# Mutating a minibinder against a YceI-like protein

The target was a lipid/polyisoprenoid-binding YceI-like domain-containing protein from Flavobacteriales.

Target sequence: MKNTILIFLFLISPLINCFSQDTVQWMLNSEKSLIEYKAKHILHQWTGTNKSVKGVFFLNNNESKIAIAANIADFDTGISNRDSNTIRVLDALNYPQVKFYSDQIVISEKSISFDGELDFHGIKINKKVESSFVKDGESIIIEGVFSVVLTDFEIKLPSLMLKKMEDFADISYKLVFNNL

Starting binder sequence: NLENMSPDELYEESQPQYKEVFEKIDELGFKSQKEFIKYLEKNPDDKKMADEIQALIDKNGIEFQ

The predicted pose of the binder on its target:
């Protein structure tokens, strides 16, 4: 009699813990995530990759939110002089991070849409971004692309061979989140 | 007459790291850097010339200004 009651109470406790974990925030896994930019000039194309991305995704029945941040200094082109020039051009001492925030998120079976704010070079611009969305029991994977107009963020375009670079950068990202 | 080259053009053409690049542009049959850039603007599919110059830019450590 007494042993049967104790076993029943023990079995209830694991279910409560499992349910609680399914409702907690999803943390970005920096080791599996990246943000990449591609920039162009008529003579030259280059890519900068950031593998030190930080973020959180609050997945909620009523309202979801996402916050992403990356340090400008963590973008790596593989060329030290170019990385140093990027810090100077983007004024990374005064504006050390690029950030994205959205609380207007629409999730479908295989896609996710963000209506959010891109904070870059001290300028905040609304950006609507559509991404792929894959969720399994342990991870959320969000992938997508978009372009930015650099002068919309008040960036002075640098020159090579007395020709300015193109006034855009193509952004691509893979964001992996874990429920732990 | 003085308007043939801007101060920035004169400075750039005097730099040792640009010597190999400007020699290649001349070998390719262009009278100037400006003429070469205009050609590429009109011929965006001519990647061979752009790639040759880009390789020399990288070799000589030329960066954006």
């Amino acid at each position: 009699m007494k042993n049967t009651i104790l076993i029943f109470l023990f079995l209830i406790s694991p279910l409560i813990n499992c349910f609680s974990q399914d409702t907690v925030q999803w943390m970005l896994n920096s080791e599996k995530s990246l943000i990449e930019y591609k920039a162009k000039h008529i003579l030259h194309q280059w890519t900068g990759t950031n593998k030190s991305v930080k973020g959180v995704f609050f997945l909620n029945n009523n309202e979801s939110k996402i916050a992403i941040a990356a340090n400008i200094a963590d973008f790596d082109t593989g060329i030290s002089n170019r990385d140093s020039n990027t810090i100077r051009v983007l004024d990374a001492l005064n504006y050390p991070q690029v950030k994205f925030y959205s609380d207007q998120i629409v999730i479908s079976e295989k896609s996710i849409s963000f209506d959010g704010e891109l904070d870059f070079h001290g300028i905040k611009i609304n950006k609507k971004v559509e991404s792929s969305f894959v969720k399994d029991g342990e991870s959320i994977i969000i992938e997508g692309v978009f372009s930015v107009v650099l002068t919309d963020f008040e960036i002075k375009l640098p020159s090579l061979m007395l020709k300015k670079m193109e006034d855009f950068a193509d952004i691509s990202y893979k964001l992996v989140f874990n429920n732990l | 007459n003085l308007e043939n080259m801007s101060p920035d053009e004169l400075y750039e053409e005097s730099q040792p790291q640009y010597k190999e690049v400007f020699e290649k542009i001349d070998e390719l049959g262009f009278k100037s850097q400006k003429e070469f850039i205009k050609y590429l603007e009109k011929n965006p599919d001519d990647k061979k010339m752009a790639d040759e110059i880009q390789a020399l830019i990288d070799k000589n450590g030329i960066e954006f200004q």

All structures and outcomes here came from computational prediction, and none was confirmed by experiment.

Candidate 1. The Glu41Tyr variant was predicted to associate with the target less readily than the starting design, which remained the reference. Glu41, in the binder's third helix, had lain against target Ile42 and formed a salt bridge with target Lys163. A neutral tyrosine cannot supply that charge pairing, but the variant could not be placed reliably on the target, so this explanation remained an inference.

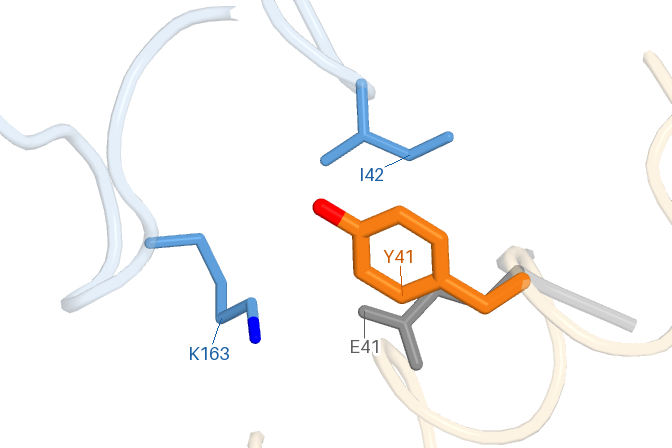
Glu41Tyr near target Ile42 and Lys163, with the old side chain in gray, the new one in orange and target residues in blue. Only one of the repeated predictions is pictured each time, with dashes for its possible hydrogen bonds; some don't hold up in repeat predictions, and the text doesn't count them.

Candidate 2. The Glu12Gln variant probably bound more strongly, according to the prediction, and became the reference. Both side chains, in the first helix, rested on target Leu162. Nearby packing shifted: binder Ala50 reached target Leu43 as Ile37 and Leu40 left it, and binder Ile57 reached target Met161 as Phe22 left it. A neutral amide may have suited the hydrophobic leucine better than a charge, although the contacts gave no clear cause.

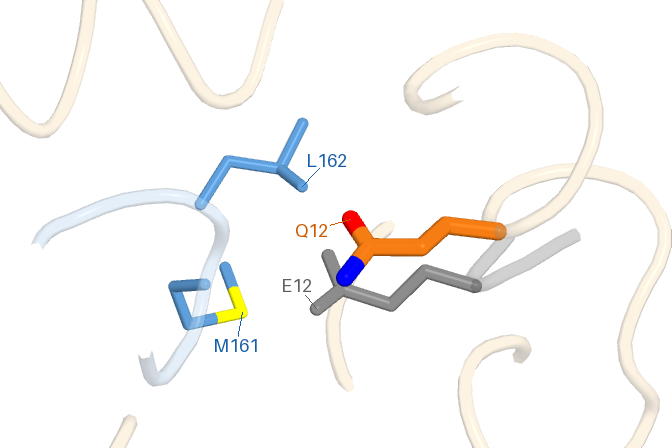
Glu12Gln beside target Met161 and Leu162.

Candidate 3. Following Glu41Gln+Ile57Thr, the complex was computed to be less stable, and both mutations were dropped. Gln41 lost the salt bridge and only grazed target Ile42 and Lys163. In the fourth helix, Ile57 had packed against target Leu160 and Met161, whereas the smaller, polar threonine just brushed Met161. Either the lost charge or the thinner hydrophobic packing could have been responsible.

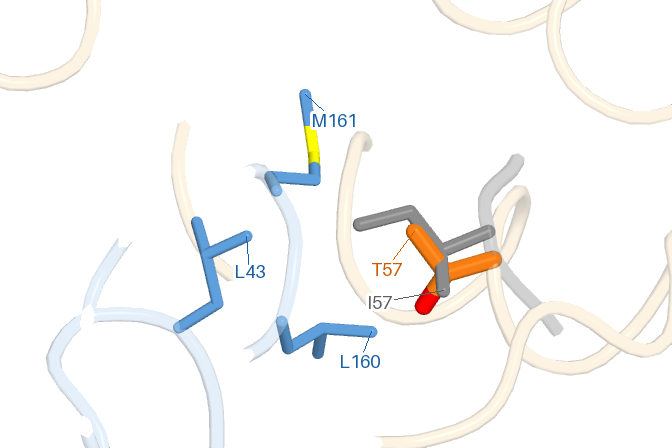
Ile57Thr with target Leu43, Leu160 and Met161.

Candidate 4. Carrying Phe64Tyr, the binder was predicted to bind better than the reference, and replaced it. Phe64, in the binder's C-terminal loop, had nestled among target His41, His44, Trp46, Pro158, Ser159 and Leu160. Tyrosine preserved this packing and added a hydrogen bond to His44. The gain plausibly came from giving the histidine a polar partner without disturbing the fit of the ring.

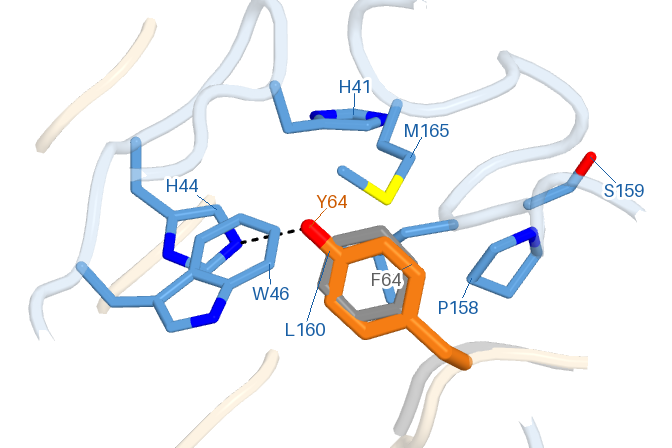
Phe64Tyr among target His41, His44, Trp46, Pro158, Ser159, Leu160 and Met165.

Candidate 5. The complex with the binder bearing Val21Asp+Gln54Tyr was predicted to be far looser, so the reference stood. Val21, in the second helix, had contacted target Met161, and Gln54, in the fourth, had contacted target His44. No dependable binding arrangement emerged for the variant. A charge against methionine or a bulky ring beside histidine could each have been costly, and their effects could not be separated.

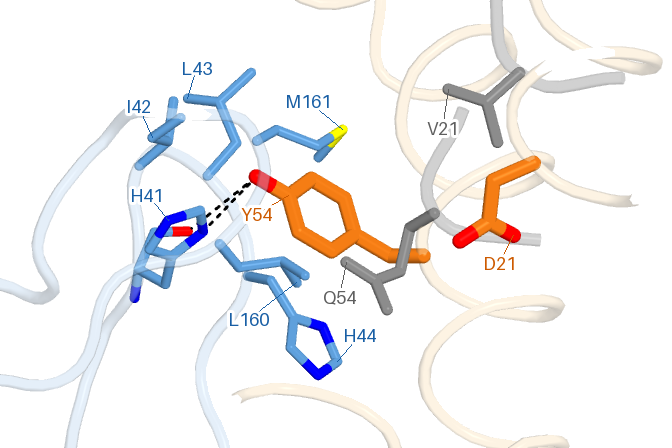
Val21Asp+Gln54Tyr near target His41, Ile42, Leu43, His44, Leu160 and Met161.

Candidate 6. The Gln54Trp+Tyr64His variant was expected to associate far less readily than the reference and was discarded. Trp54 stayed on target His44 and also reached Leu160. His64 held on to target Pro158, Ser159 and Leu160 but lost His41, His44 and Trp46, along with the hydrogen bond. The smaller, more polar ring seemed to fill this site poorly, though the tryptophan may have shared the blame.

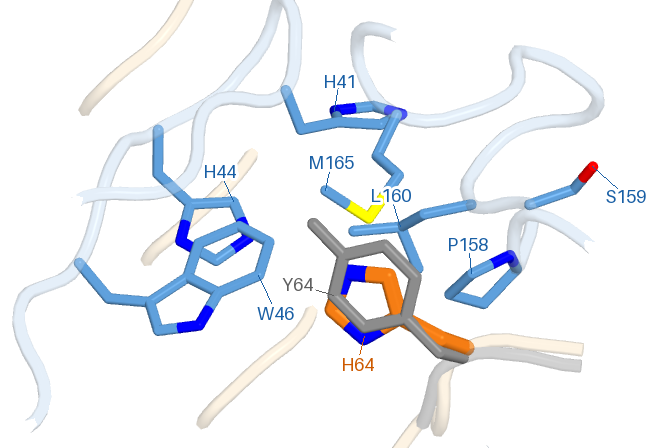
Tyr64His with target His41, His44, Trp46 and the Pro158 to Leu160 stretch.

Candidate 7. The Gln54Lys variant probably bound much less strongly, as modelled, and was not kept. Lysine lay against target His44 just as glutamine had. Elsewhere, binder Glu41 gained contact with target Ile42, but binder Tyr18, Ala50 and Tyr64 lost their packing on target Met161, Leu43 and His44, respectively. The local contact did not explain the drop, which may have reflected how this particular variant settled on the target.

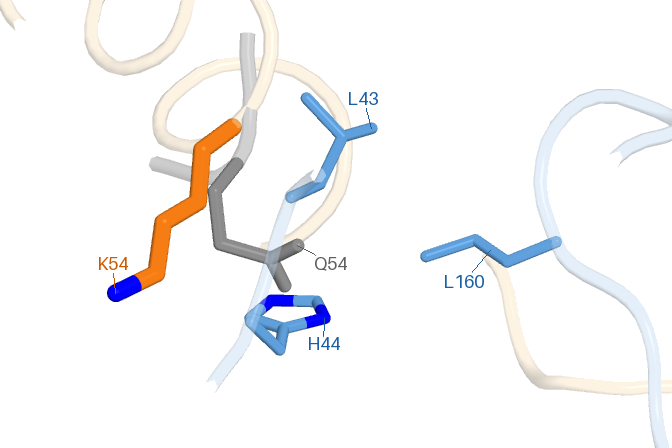
Gln54Lys beside target Leu43, His44 and Leu160.

Candidate 8. Following Val21Ala, the complex was predicted to be much less stable, leaving the reference unchanged. Valine had been part of the hydrophobic surface around target Met161, and the alanine variant yielded no trustworthy placement. Trimming the side chain to a methyl group may have left a gap against the methionine or loosened the binder's own helical packing.

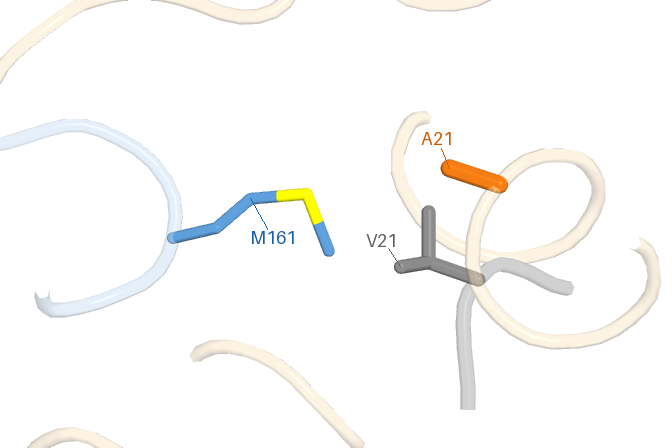
Val21Ala next to target Met161.

Candidate 9. Carrying Glu41Asp+Ile57Leu, the binder was computed to bind worse than the reference, and neither mutation was retained. Asp41 kept the negative charge but lay on target Ile42 without bridging to Lys163, perhaps because it was too short. Leu57 still packed against target Leu160 and Met161, while binder Tyr18 lost Met161. The missing salt bridge was a plausible cause, but the altered branching at position 57 could also have mattered.

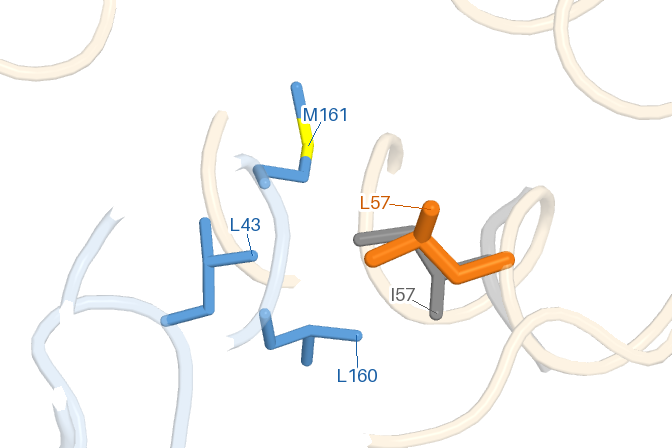
Ile57Leu with target Leu43, Leu160 and Met161.

Candidate 10. The complex with the binder bearing Ala50Met was expected to be far looser, and the mutation was rejected. Ala50, in the fourth helix, had sat against target Leu43, yet the longer methionine only skimmed Ile42 and Leu43. Binder Gln33 lost target Leu162 and binder Ile37 lost target Lys163, and new hydrogen bonds from Gln33 and Gln54 evidently did not compensate. The close approach to Leu43 may have depended on alanine's compact shape.

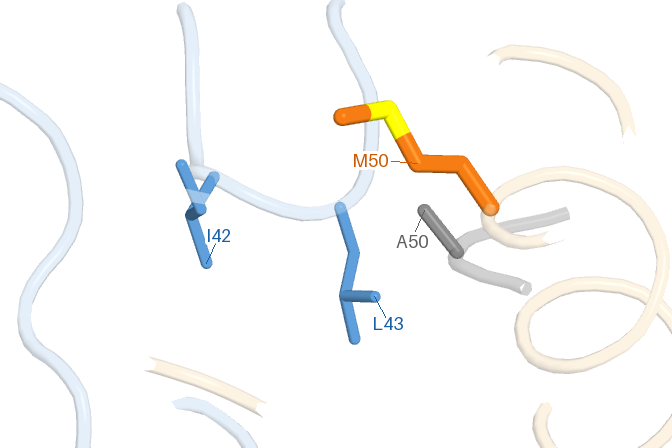
Ala50Met facing target Ile42 and Leu43.

Candidate 11. The Asp8Ile+Tyr64Leu variant was predicted to associate far less readily, so the reference was retained. Ile8, in the first helix, contacted target Leu162 as aspartate had. Leu64 kept tyrosine's packing partners, reached target Met165 and made a backbone hydrogen bond to target Asn85, but lost the hydrogen bond to His44. Binder Gln12, Tyr18 and Ala50 also lost contacts as other residues gained them. Hydrophobic packing may not have replaced the aromatic ring and its hydroxyl, though Ile8 was not tested separately.

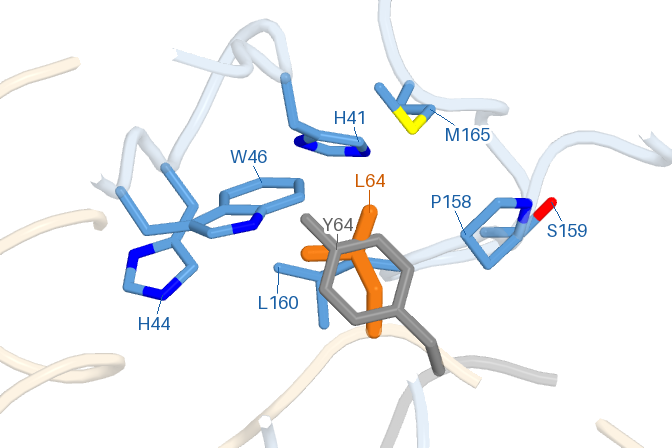
Tyr64Leu among target His41, His44, Trp46, Pro158, Ser159, Leu160 and Met165.

Candidate 12. The Glu41Thr+Tyr64Phe variant probably bound much less strongly, going by the prediction, and was set aside. Thr41 lost the salt bridge and made only glancing contact with target Ile42 and Lys163. Phe64 lost both the hydrogen bond and the packing with target His44. Since this reversed the gain of candidate 4, phenylalanine likely accounted for part of the decline, and threonine may have added to it.

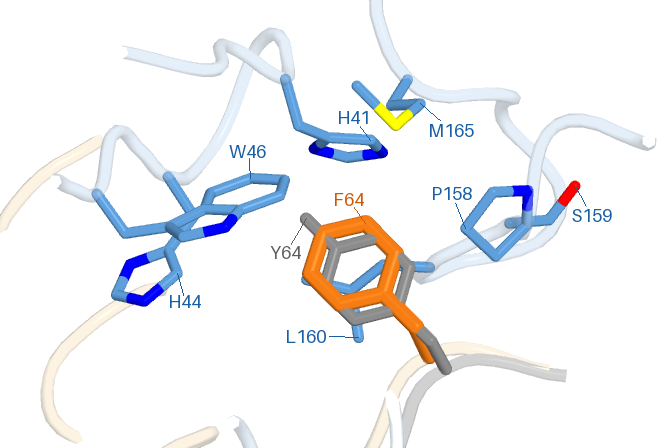
Tyr64Phe with target His41, His44, Trp46 and the Pro158 to Leu160 stretch.

Candidate 13. Following Ala50Pro, the complex was modelled as less stable, and alanine stayed. Like methionine, proline made only marginal contact with target Ile42 and Leu43, and binder Gln33 again traded packing on target Leu162 for a hydrogen bond to the Met161 backbone. Binder Gln12 and Phe22 gained contact with Met161. Both replacements thus appeared to spoil the fit against Leu43, and proline may also have strained the helix.

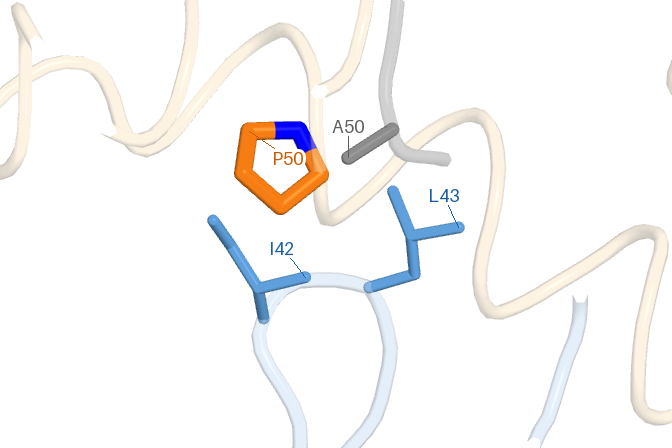
Ala50Pro facing target Ile42 and Leu43.

Candidate 14. Carrying Tyr64Glu, the binder was predicted to bind far worse than the reference, which was kept. Glutamate formed a salt bridge with target Arg82 and still touched Pro158 and Leu160, but abandoned His41, His44, Trp46 and Ser159. The new charge pair was apparently a poor exchange for a ring that packed and hydrogen-bonded within the target's aromatic cluster.

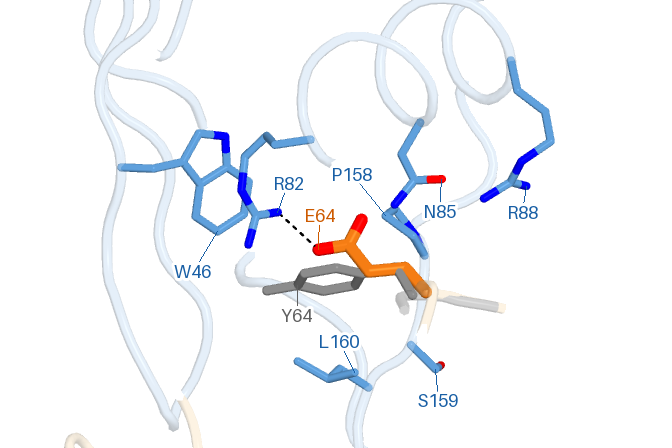
Tyr64Glu near target Trp46, Arg82, Asn85, Arg88, Pro158, Ser159 and Leu160.

Candidate 15. The complex with the binder bearing Ile57Trp was computed to be far looser, and the mutation was not adopted. Isoleucine had fitted against target Leu160 and Met161, whereas the tryptophan variant found no convincing position on the target. The large, rigid indole may have overfilled the space, although no reliable contacts were available to show this.

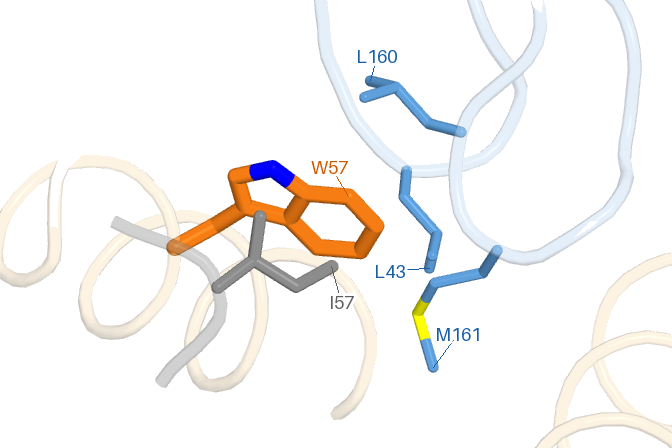
Ile57Trp with target Leu43, Leu160 and Met161.

Candidate 16. The Lys47Arg+Gln54Lys variant was predicted to associate more readily and became the reference. Lys47, in the fourth helix, had made no consistent target contact, but arginine donated a hydrogen bond to the backbone of target Ile42. Lys54 packed on target His44 and Leu160, despite lying near the like charge of target Arg82. Binder Phe22 regained target Met161, and binder Ile37 reached target Ile42. Because Gln54Lys alone had fared far worse, Lys47Arg made the difference in this background, perhaps by anchoring the helix. Arginine was never tested without Lys54, so the lysine's own value remained uncertain.

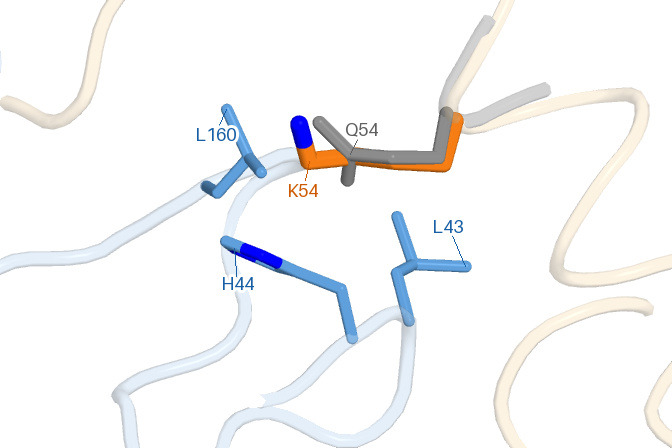
Gln54Lys beside target Leu43, His44 and Leu160.

Candidate 16 was the best design overall, carrying Glu12Gln+Lys47Arg+Gln54Lys+Phe64Tyr. It was predicted to bind far better than the starting design, with a confidently modelled interface.

Final binder sequence: NLENMSPDELYQESQPQYKEVFEKIDELGFKSQKEFIKYLEKNPDDRKMADEIKALIDKNGIEYQ

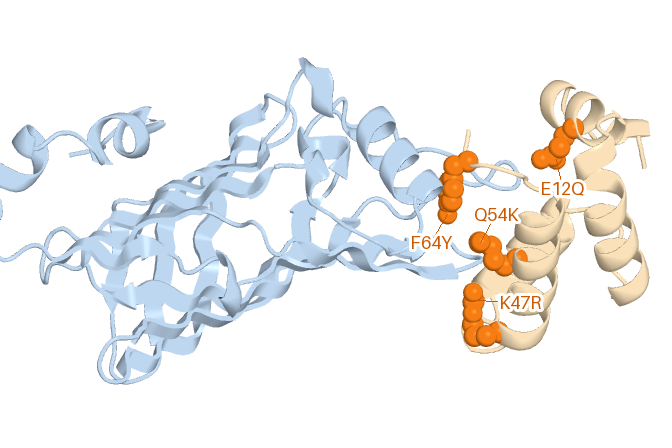
The whole final complex, with the target in pale blue, the binder in pale orange and the side chains that differ from the start as orange spheres.

The predictions favored a binder that enclosed the target's Leu160, Met161 and Leu162 loop with well-fitted side chains. Binder Tyr18, Val21, Phe22, Gln33 and Ile57 surrounded Met161, with medium-sized, branched hydrophobic residues preferred at positions 21 and 57. Neutral Gln12 was favored over glutamate beside Leu162. At the target's Ile42 and Leu43 loop, binder Ile37, Leu40 and a compact Ala50 supplied the packing.

Among the polar contacts, the predictions favored tyrosine at binder position 64, filling the site at target His41, His44 and Trp46 and hydrogen-bonding to His44. They also favored glutamate at position 41, long enough to pair with target Lys163, and arginine at 47, reaching the target Ile42 backbone. Lysine at 54 was supported only alongside that arginine.

The changes to avoid, by these predictions, were shrinking Val21, putting tryptophan at 57, placing methionine or proline at 50, and trading Tyr64 for phenylalanine or glutamate. Every candidate that replaced Glu41 or put an aromatic ring at 54 also fared worse, although most of those carried a second mutation.